Scientist: An arginine stands out on one helix of our target, a bacterial carboxymuconolactone decarboxylase-like domain-containing protein, with acidic residues close by.

The target is: MQPGAPAGDTPPPQPPWLSVIEHRDPQFADSYLAMRERILKDGAIPAKYKLLIGMVTDAIAAHPDGVRTLADNARAAGATEPEVTEAVEVGYLYGGTAALVMGANAFGG

The starting antibody Fv, numbered sequentially along each chain, is: VH: QVQLKESGPGLVAPSQSLSITCTVSGFSLKYHLVNWVRQPPGKGLEWLGMINAVGSTDYNSALKSRLSISKDNSKSQVFLKMNSLHTDDTARYYCARQQGNALGYWGQGTTLTVSS VL: DIQMTQSPASLSASVGETVTITCRASGNLYRGLAWYQQKQGKSPQLLVYYASNLADGVPSRFSGSGSGTQYSLKINSLQPEDFGSYYCQHIADNPRTFGGGTKLEIK

Structure prediction before any mutation:
């Protein structure tokens, strides 16, 4: 009889850039992940809005994979499509058309 | 491998309460949103509610006064409770993990019959 | 709450035909709409997400389209395995309402 499935508390897959850093300095990677958790959890700003702030930051910095990932993380934390849409529009206001092009990655392309 | 499995009582009398457990594997409830959906025999799908990654819930407006969704991240379980059952609550009950905006992963469902 | 109107409620078509199922929403979905197929006795399966993106393993004869309040699922060159029920779901906000469903029968 196959044992029951493991608990579903499996961490999400790491992004490839973090795996590269972890290979070279695992203690640094552990510290980064602990700090990331501390910053992004629910607090004075709900987690979903912190994740949208990160998404907009990545749109302005031209990081399309970060835009996609952070938008999806925000949705998992409760962000609605109007909220994601408005966050992308804020990115346009302050980052221009280039940030808007990057922000489109929030919607699967 | 993402999996969800519902377990519940099968048969319940009217006016009593339902408790169904969704046991998940292959992902963390800390990072993913889970929905509850039901389907009465021969009828369509009805969204019941959800619990998001941070533990906040929302419910079908018509059923909200009778529904409660909770989870235990450490046990990888999501719980659906429904009070004051009526025969119209007879249905197959599913839990499903949201991926992006869609329900990409579904349990097999568990049948609840509400009958005297 | 956003209300979803799916049509037709039932549809009969022959193998090789093309069919279209529609969903109308009472408000803008921001393309937050999914389509599901449910075969008799089985759990629903995702076909399309974000209005037009095919889920993995879904044949290319399926396509989704639309924006705003009106969305469609098109099935080209129907196959015998395509019969069953189809549901749209809005997922833009809560409550995440399903359409009433379309039963597709192949003749």
């Amino acid at each position: 009889m196959q044992p029951g499935a493991p608990a579903g508390d499996t961490p999400p897959p790491q992004p490839p850039w973090l795996s590269v850093i972890e290979h070279r300095d695992p203690q640094f990677a552990d510290s980064y992940l602990a700090m990331r958790e501390r910053i992004l959890k629910d607090g004075a700003i709900p987690a979903k809005y912190k994740l949208l702030i990160g998404m907009v930051t990545d749109a302005i910095a031209a990081h399309p994979d970060g835009v996609r990932t952070l938008a999806d993380n925000a949705r998992a934390a409760g962000a609605t499509e109007p909220e994601v849409t408005e966050a992308v529009e804020v990115g346009y206001l302050y980052g221009g058309t280039a940030a808007l092009v990057m922000g489109a990655n929030a919607f699967g392309g | 491998q993402v999996q969800l499995k519902e377990s519940g009582p099968g048969l319940v009398a009217p006016s009593q309460s339902l408790s169904i457990t969704c046991t998940v594997s292959g992902f963390s409830l800390k990072y993913h949103l889970v929905n509850w959906v039901r389907q009465p025999p021969g009828k369509g799908l009805e969204w019941l509610g959800m619990i998001n990654a941070v533990g906040s819930t929302d419910y079908n407006s018509a059923l909200k006064s009778r529904l409660s969704i909770s989870k235990d991240n450490s046990k990888s379980q999501v719980f659906l409770k429904m009070n004051s059952l009526h025969t119209d609550d007879t249905a197959r009950y599913y839990c499903a993990r949201q991926q992006g905006n869609a329900l990409g992963y579904w349990g097999q469902g568990t049948t609840l019959t509400v009958s005297s | 709450d956003i209300q979803m109107t799916q049509s037709p409620a039932s549809l009969s078509a022959s193998v090789g035909e093309t069919v279209t199922i529609t969903c109308r929403a009472s408000g803008n979905l921001y393309r937050g709409l999914a389509w599901y197929q449910q075969k008799q006795g089985k759990s629903p399966q995702l076909l399309v997400y974000y209005a037009s993106n095919l889920a993995d393993g879904v044949p290319s004869r399926f396509s989704g389209s639309g924006s705003g309040t009106q969305y469609s699922l098109k099935i080209n060159s129907l196959q015998p395995e395509d019969f069953g029920s189809y549901y749209c779901q809005h997922i833009a906000d809560n409550p995440r309402t399903f359409g009433g469903g379309t039963k597709l029968e192949i003749k």

Colleague: That is target Arg75, near Asp72 and Glu81. Every structure and outcome we discuss is a model's prediction, with no experiment behind it. Each design is compared with the template, the best one so far.

Scientist: Heavy-chain Tyr31, in CDR-H1, rests against target Pro12. What is the expected binding outcome of Tyr31 to Arg?

Colleague: Probably unchanged binding. The pose shifts, and arginine still meets Pro12, though near the like charge of target Arg36.

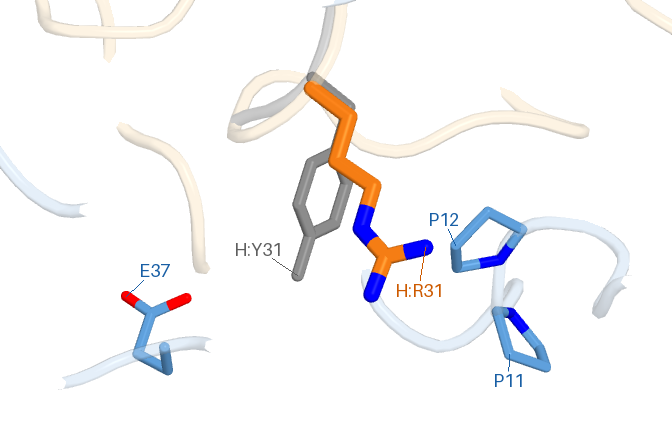
Heavy-chain Tyr31 to Arg, with the old side chain gray, the new one orange, and target Pro11, Pro12 and Glu37 blue. Throughout, dashed lines are the polar contacts of just the one model drawn; some don't hold up in repeat predictions, and the text doesn't count them.

Scientist: Light-chain Tyr30, in CDR-L1, lies against target Pro82 and Thr85. Does Tyr30 to Phe cost us any binding?

Colleague: No, predicted binding holds. The ring keeps Pro82 and loses Thr85, so the hydroxyl seems dispensable.

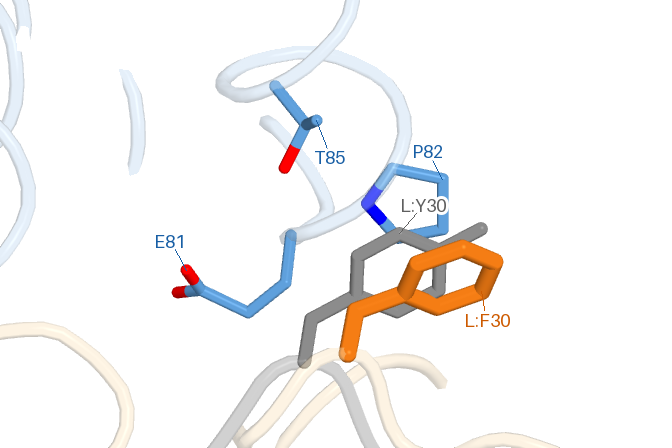
Light-chain Tyr30 to Phe, beside target Glu81, Pro82 and Thr85.

Scientist: In CDR-H3, heavy-chain Gly100 grazes target Asp72 and Arg75, while Asn101 contacts Arg75 and hydrogen-bonds to Glu81. Light-chain Asp93 meets target Thr80. Is combining Gly100 to Asn, Asn101 to Arg and Asp93 to Ser harmful or helpful?

Colleague: Harmful, the prediction suggests. No reliable pose emerges. Losing the Glu81 bond may matter, but no single mutation can be blamed.

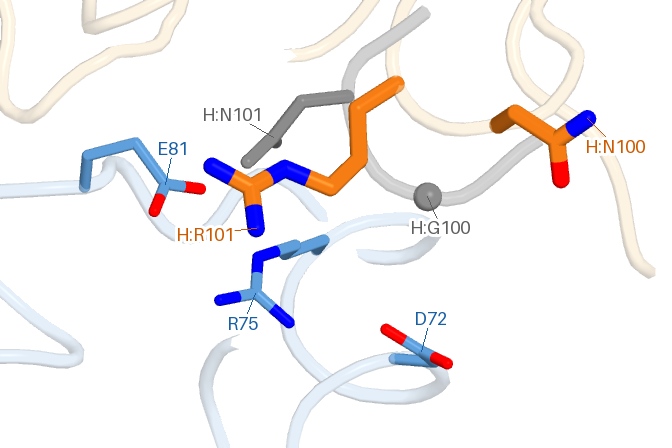
Heavy-chain Asn101 to Arg and Gly100 to Asn, with target Asp72, Arg75 and Glu81.

Scientist: Heavy-chain Leu33 sits on target Ala76. Light-chain Leu29 has no steady partner, and Asp93 meets target Thr80. Could Leu33 to Tyr, Leu29 to Phe and Asp93 to Gly give a tighter hold?

Colleague: No, a far looser predicted hold, with no dependable pose. Tyrosine might crowd Ala76, though the other mutations could also be responsible.

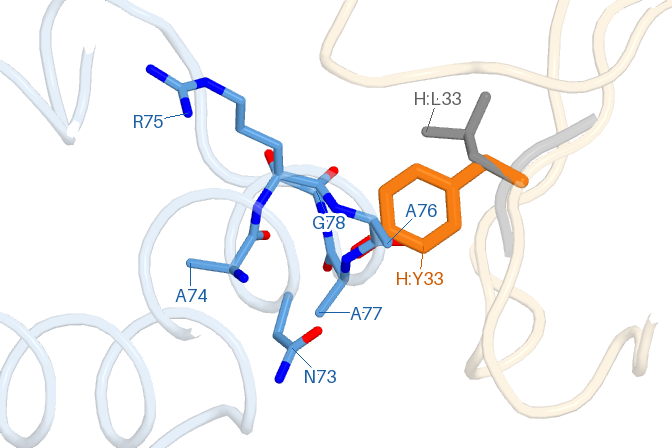
Heavy-chain Leu33 to Tyr, laid onto the template's pose, with target Asn73 through Gly78.

Scientist: Heavy-chain Phe27 brushes target Gly8, Asp9 and Thr10, in the N-terminal tail. What should we expect from Phe27 to Glu?

Colleague: Probably unchanged binding. Glutamate finds no steady partner. The pose shifts, and new contacts elsewhere with target Pro6 and Asp9 may offset those lost with Pro12 and Glu81.

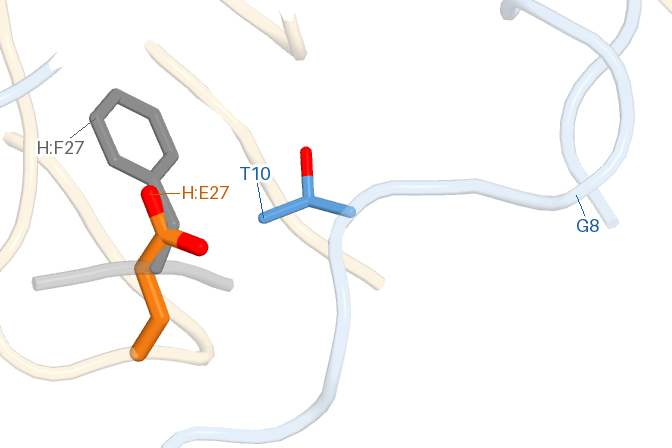
Heavy-chain Phe27 to Glu, near target Gly8 and Thr10.

Scientist: Light-chain Tyr50, in CDR-L2, hydrogen-bonds to target Arg75 and touches Glu81 and Phe107. Does Tyr50 to Phe cost us anything?

Colleague: No, it gains predicted binding and becomes the template. Phenylalanine lies against Arg75 and Phe107. Arginine's flat head and hydrocarbon stem may suit a plain ring better here than a hydroxyl that must shed water.

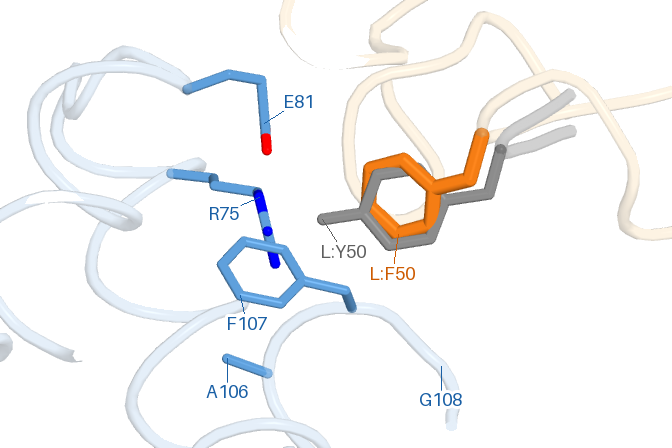
Light-chain Tyr50 to Phe, among target Arg75, Glu81 and Phe107.

Scientist: Heavy-chain Gln98, in CDR-H3, just reaches target Arg75 and Ala76. Is Gln98 to Glu harmful or helpful?

Colleague: Harmful, by the prediction. Glutamate only grazes Ala76 and forms no salt bridge with Arg75, so it may bring an unpaired charge into the interface.

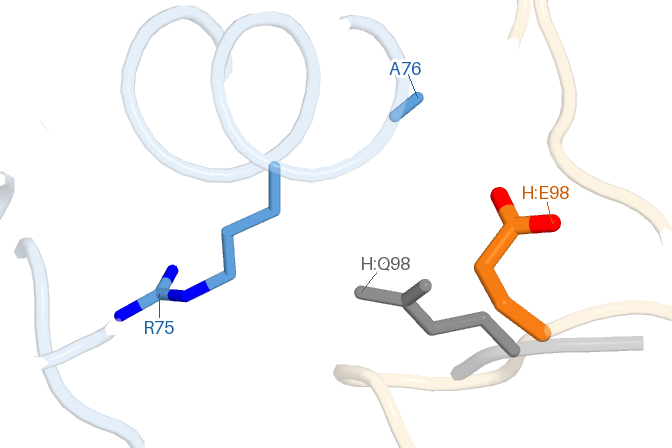
Heavy-chain Gln98 to Glu, beside target Arg75 and Ala76.

Scientist: Heavy-chain Val54, in CDR-H2, touches target Asp42. In CDR-L3, light-chain Ile91 skims target Glu81, and Asn94 has no steady contact. Could Val54 to Phe, Ile91 to Ser and Asn94 to Pro tighten the hold?

Colleague: Yes, a tighter hold is predicted, and all three enter the template. In a shifted pose, Phe54 nestles among target Leu40, Lys41, Ala47, Leu51 and Ala77. Ser91 takes over light-chain Ala92's backbone hydrogen bond with Glu81, and Pro94 grazes target Thr80. Filling that largely hydrophobic patch plausibly helps, but no design isolates it.

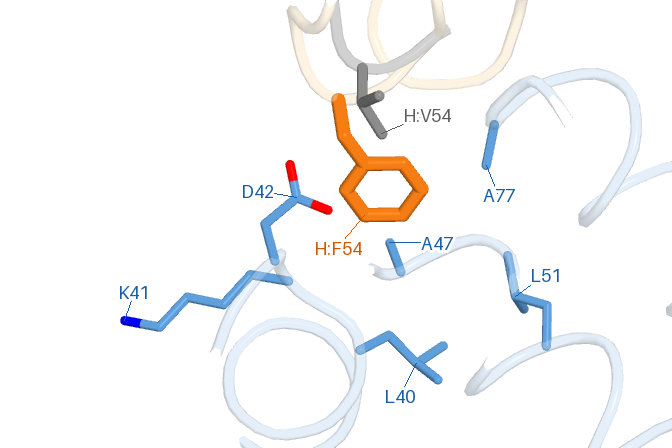
Heavy-chain Val54 to Phe, with target Leu40, Lys41, Asp42, Ala47, Leu51 and Ala77.

Scientist: Light-chain Gly32 skims target Glu81, to which light-chain Ser91 bonds. Light-chain Tyr49, in the framework, contacts target Pro6 and hydrogen-bonds to Ala7's backbone. What is the expected outcome of Gly32 to Glu, Tyr49 to Thr and Ser91 to Ile?

Colleague: Probably greatly diminished binding, and the pose is uncertain. The new glutamate might repel Glu81, and threonine may be too short to reach the tail.

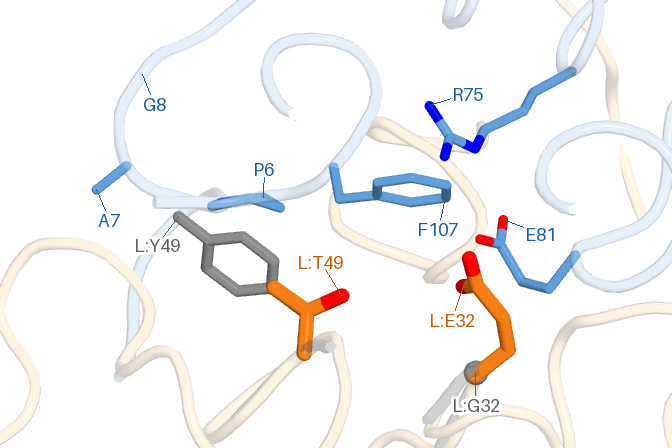
Light-chain Gly32 to Glu and Tyr49 to Thr, laid onto the template's pose, with target Pro6, Ala7 and Glu81.

Scientist: Heavy-chain Gly104, in CDR-H3, lightly touches target Pro6. Does Gly104 to Val cost any binding?

Colleague: No cost is predicted. Valine only brushes target Pro3 and Ala5, probably burying too little to matter.

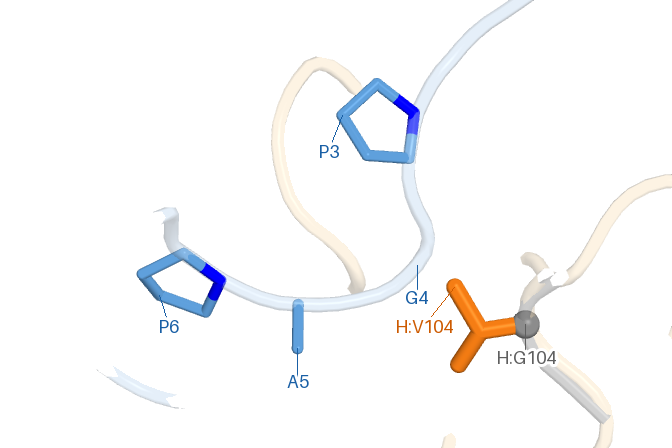
Heavy-chain Gly104 to Val, alongside target Pro3 through Pro6.

Scientist: Heavy-chain Gly100 still grazes target Asp72 and Arg75. Is Gly100 to Lys harmful or helpful?

Colleague: Helpful, according to the prediction, so it joins the template. Lysine forms a salt bridge with Asp72, and its reach and positive charge likely explain the gain. Neighbouring Asn101 also picks up a hydrogen bond to target Ala79's backbone.

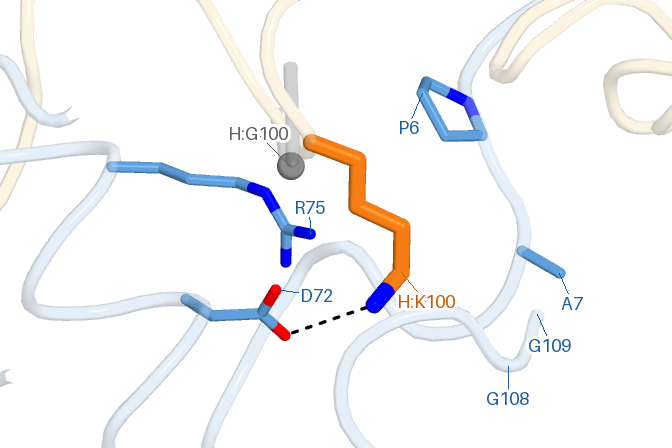
Heavy-chain Gly100 to Lys, near target Asp72 and Arg75.

Scientist: Light-chain Tyr30 rests on target Pro82 and Thr85, light-chain Gly32 skims Glu81, and light-chain Arg96 brushes Gly78 through Thr80. Could Tyr30 to Trp, Gly32 to Ser and Arg96 to Tyr give a tighter hold?

Colleague: No, the modelled hold is far looser. Trp30 keeps both partners, and it and Ser32 contact Glu81, but Tyr96 has no steady contact. Heavy-chain Phe54 loses target Lys41 and Leu51, suggesting that changes on one side disturb the other.

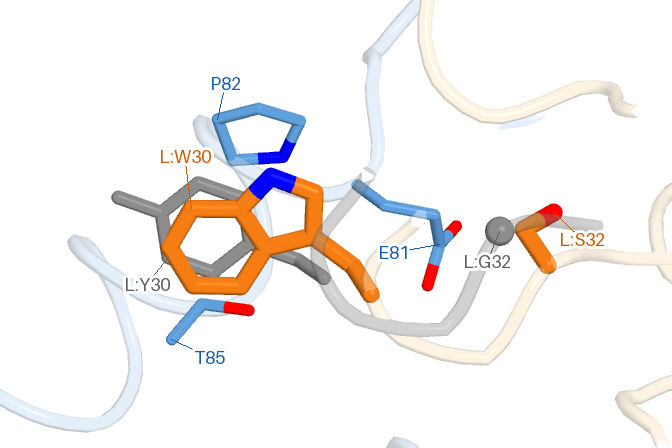
Light-chain Tyr30 to Trp and Gly32 to Ser, with target Glu81, Pro82 and Thr85.

Scientist: Heavy-chain Tyr31 now only grazes target Ala76. What should we expect from Tyr31 to Phe?

Colleague: Probably unchanged binding. Phenylalanine makes the same faint contact, so the hydroxyl seems to add little.

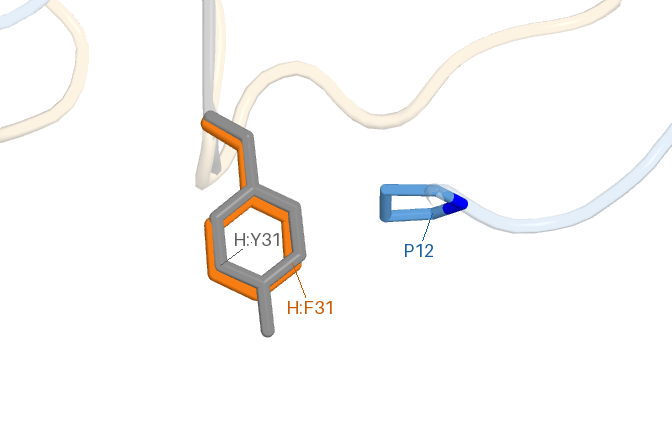
Heavy-chain Tyr31 to Phe, with target Pro12.

Scientist: Heavy-chain Lys30, in CDR-H1, forms a salt bridge with target Glu37. Does Lys30 to Met cost us anything?

Colleague: No, computed binding holds. Methionine has no steady partner, and several heavy-chain contacts with target Asp9 vanish too. The contacts don't explain this tolerance.

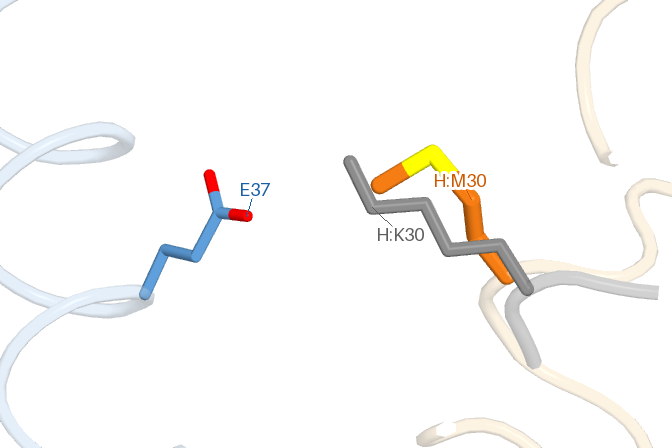
Heavy-chain Lys30 to Met, beside target Glu37.

Scientist: Heavy-chain Tyr31 grazes target Ala76, light-chain Gly32 skims Glu81, and light-chain Ala55 sits against Gly4 and Ala5. Is combining Tyr31 to Phe, Gly32 to Tyr and Ala55 to Ile harmful or helpful?

Colleague: Very harmful, the prediction says. The pose shifts, bringing Phe31 against target Gln14, Pro15, Leu18, Leu33 and Arg36. Tyr32 hydrogen-bonds to target Arg75 and Gly108, and Ile55 keeps only Gly4. Meanwhile, heavy-chain Asn52 and Ala53 lose their bonds to the target backbone at Ala77 and Ala76. Since Phe31 alone is neutral, the bulkier light-chain residues are the likelier cause.

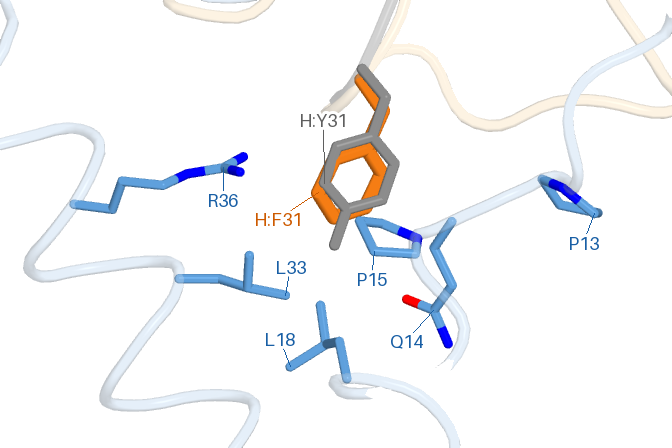
Heavy-chain Tyr31 to Phe, with the template laid onto the new pose, near target Gln14, Pro15, Leu18, Leu33 and Arg36.

Scientist: Heavy-chain Ser56, in CDR-H2, hydrogen-bonds to target Asp42. Could Ser56 to Asp tighten the hold?

Colleague: No, the predicted hold stays similar. Two negative charges now sit close together, perhaps screened by water.

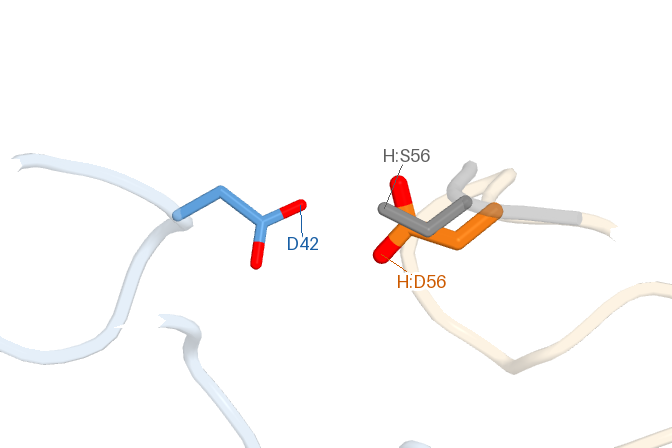
Heavy-chain Ser56 to Asp, next to target Asp42.

Scientist: Which design comes out best overall?

Colleague: The one carrying heavy-chain Val54 to Phe and Gly100 to Lys, with light-chain Tyr50 to Phe, Ile91 to Ser and Asn94 to Pro. Its predicted binding is far better than the start's, with moderate confidence in the interface.

Its sequence is: VH: QVQLKESGPGLVAPSQSLSITCTVSGFSLKYHLVNWVRQPPGKGLEWLGMINAFGSTDYNSALKSRLSISKDNSKSQVFLKMNSLHTDDTARYYCARQQKNALGYWGQGTTLTVSS VL: DIQMTQSPASLSASVGETVTITCRASGNLYRGLAWYQQKQGKSPQLLVYFASNLADGVPSRFSGSGSGTQYSLKINSLQPEDFGSYYCQHSADPPRTFGGGTKLEIK

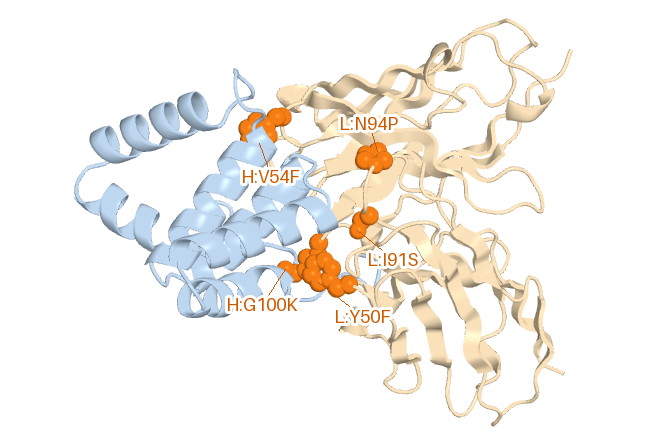
The final complex, with the target pale blue, the binder pale orange and the mutated side chains as orange spheres.

Scientist: So what does this target want from a binder?

Colleague: Around target Arg75, the predictions favor a plain aromatic ring at light-chain 50, a long positive side chain at heavy-chain 100 for Asp72, and a hydrogen-bonding asparagine at heavy-chain 101 for Glu81. They also favor heavy-chain Phe54 in the target's Leu40 and Leu51 patch, as a package with light-chain Ser91 and Pro94. Heavy-chain Asn52 and Ala53 bond to the target backbone, and light-chain Tyr49 lies along the tail.

Heavy-chain positions 27, 30, 31, 56 and 104 tolerate the single mutations tried. The predictions disfavor an acid at heavy-chain 98 and, less certainly because those mutations come in groups, more bulk at heavy-chain 33 or 101 or in place of light-chain Gly32.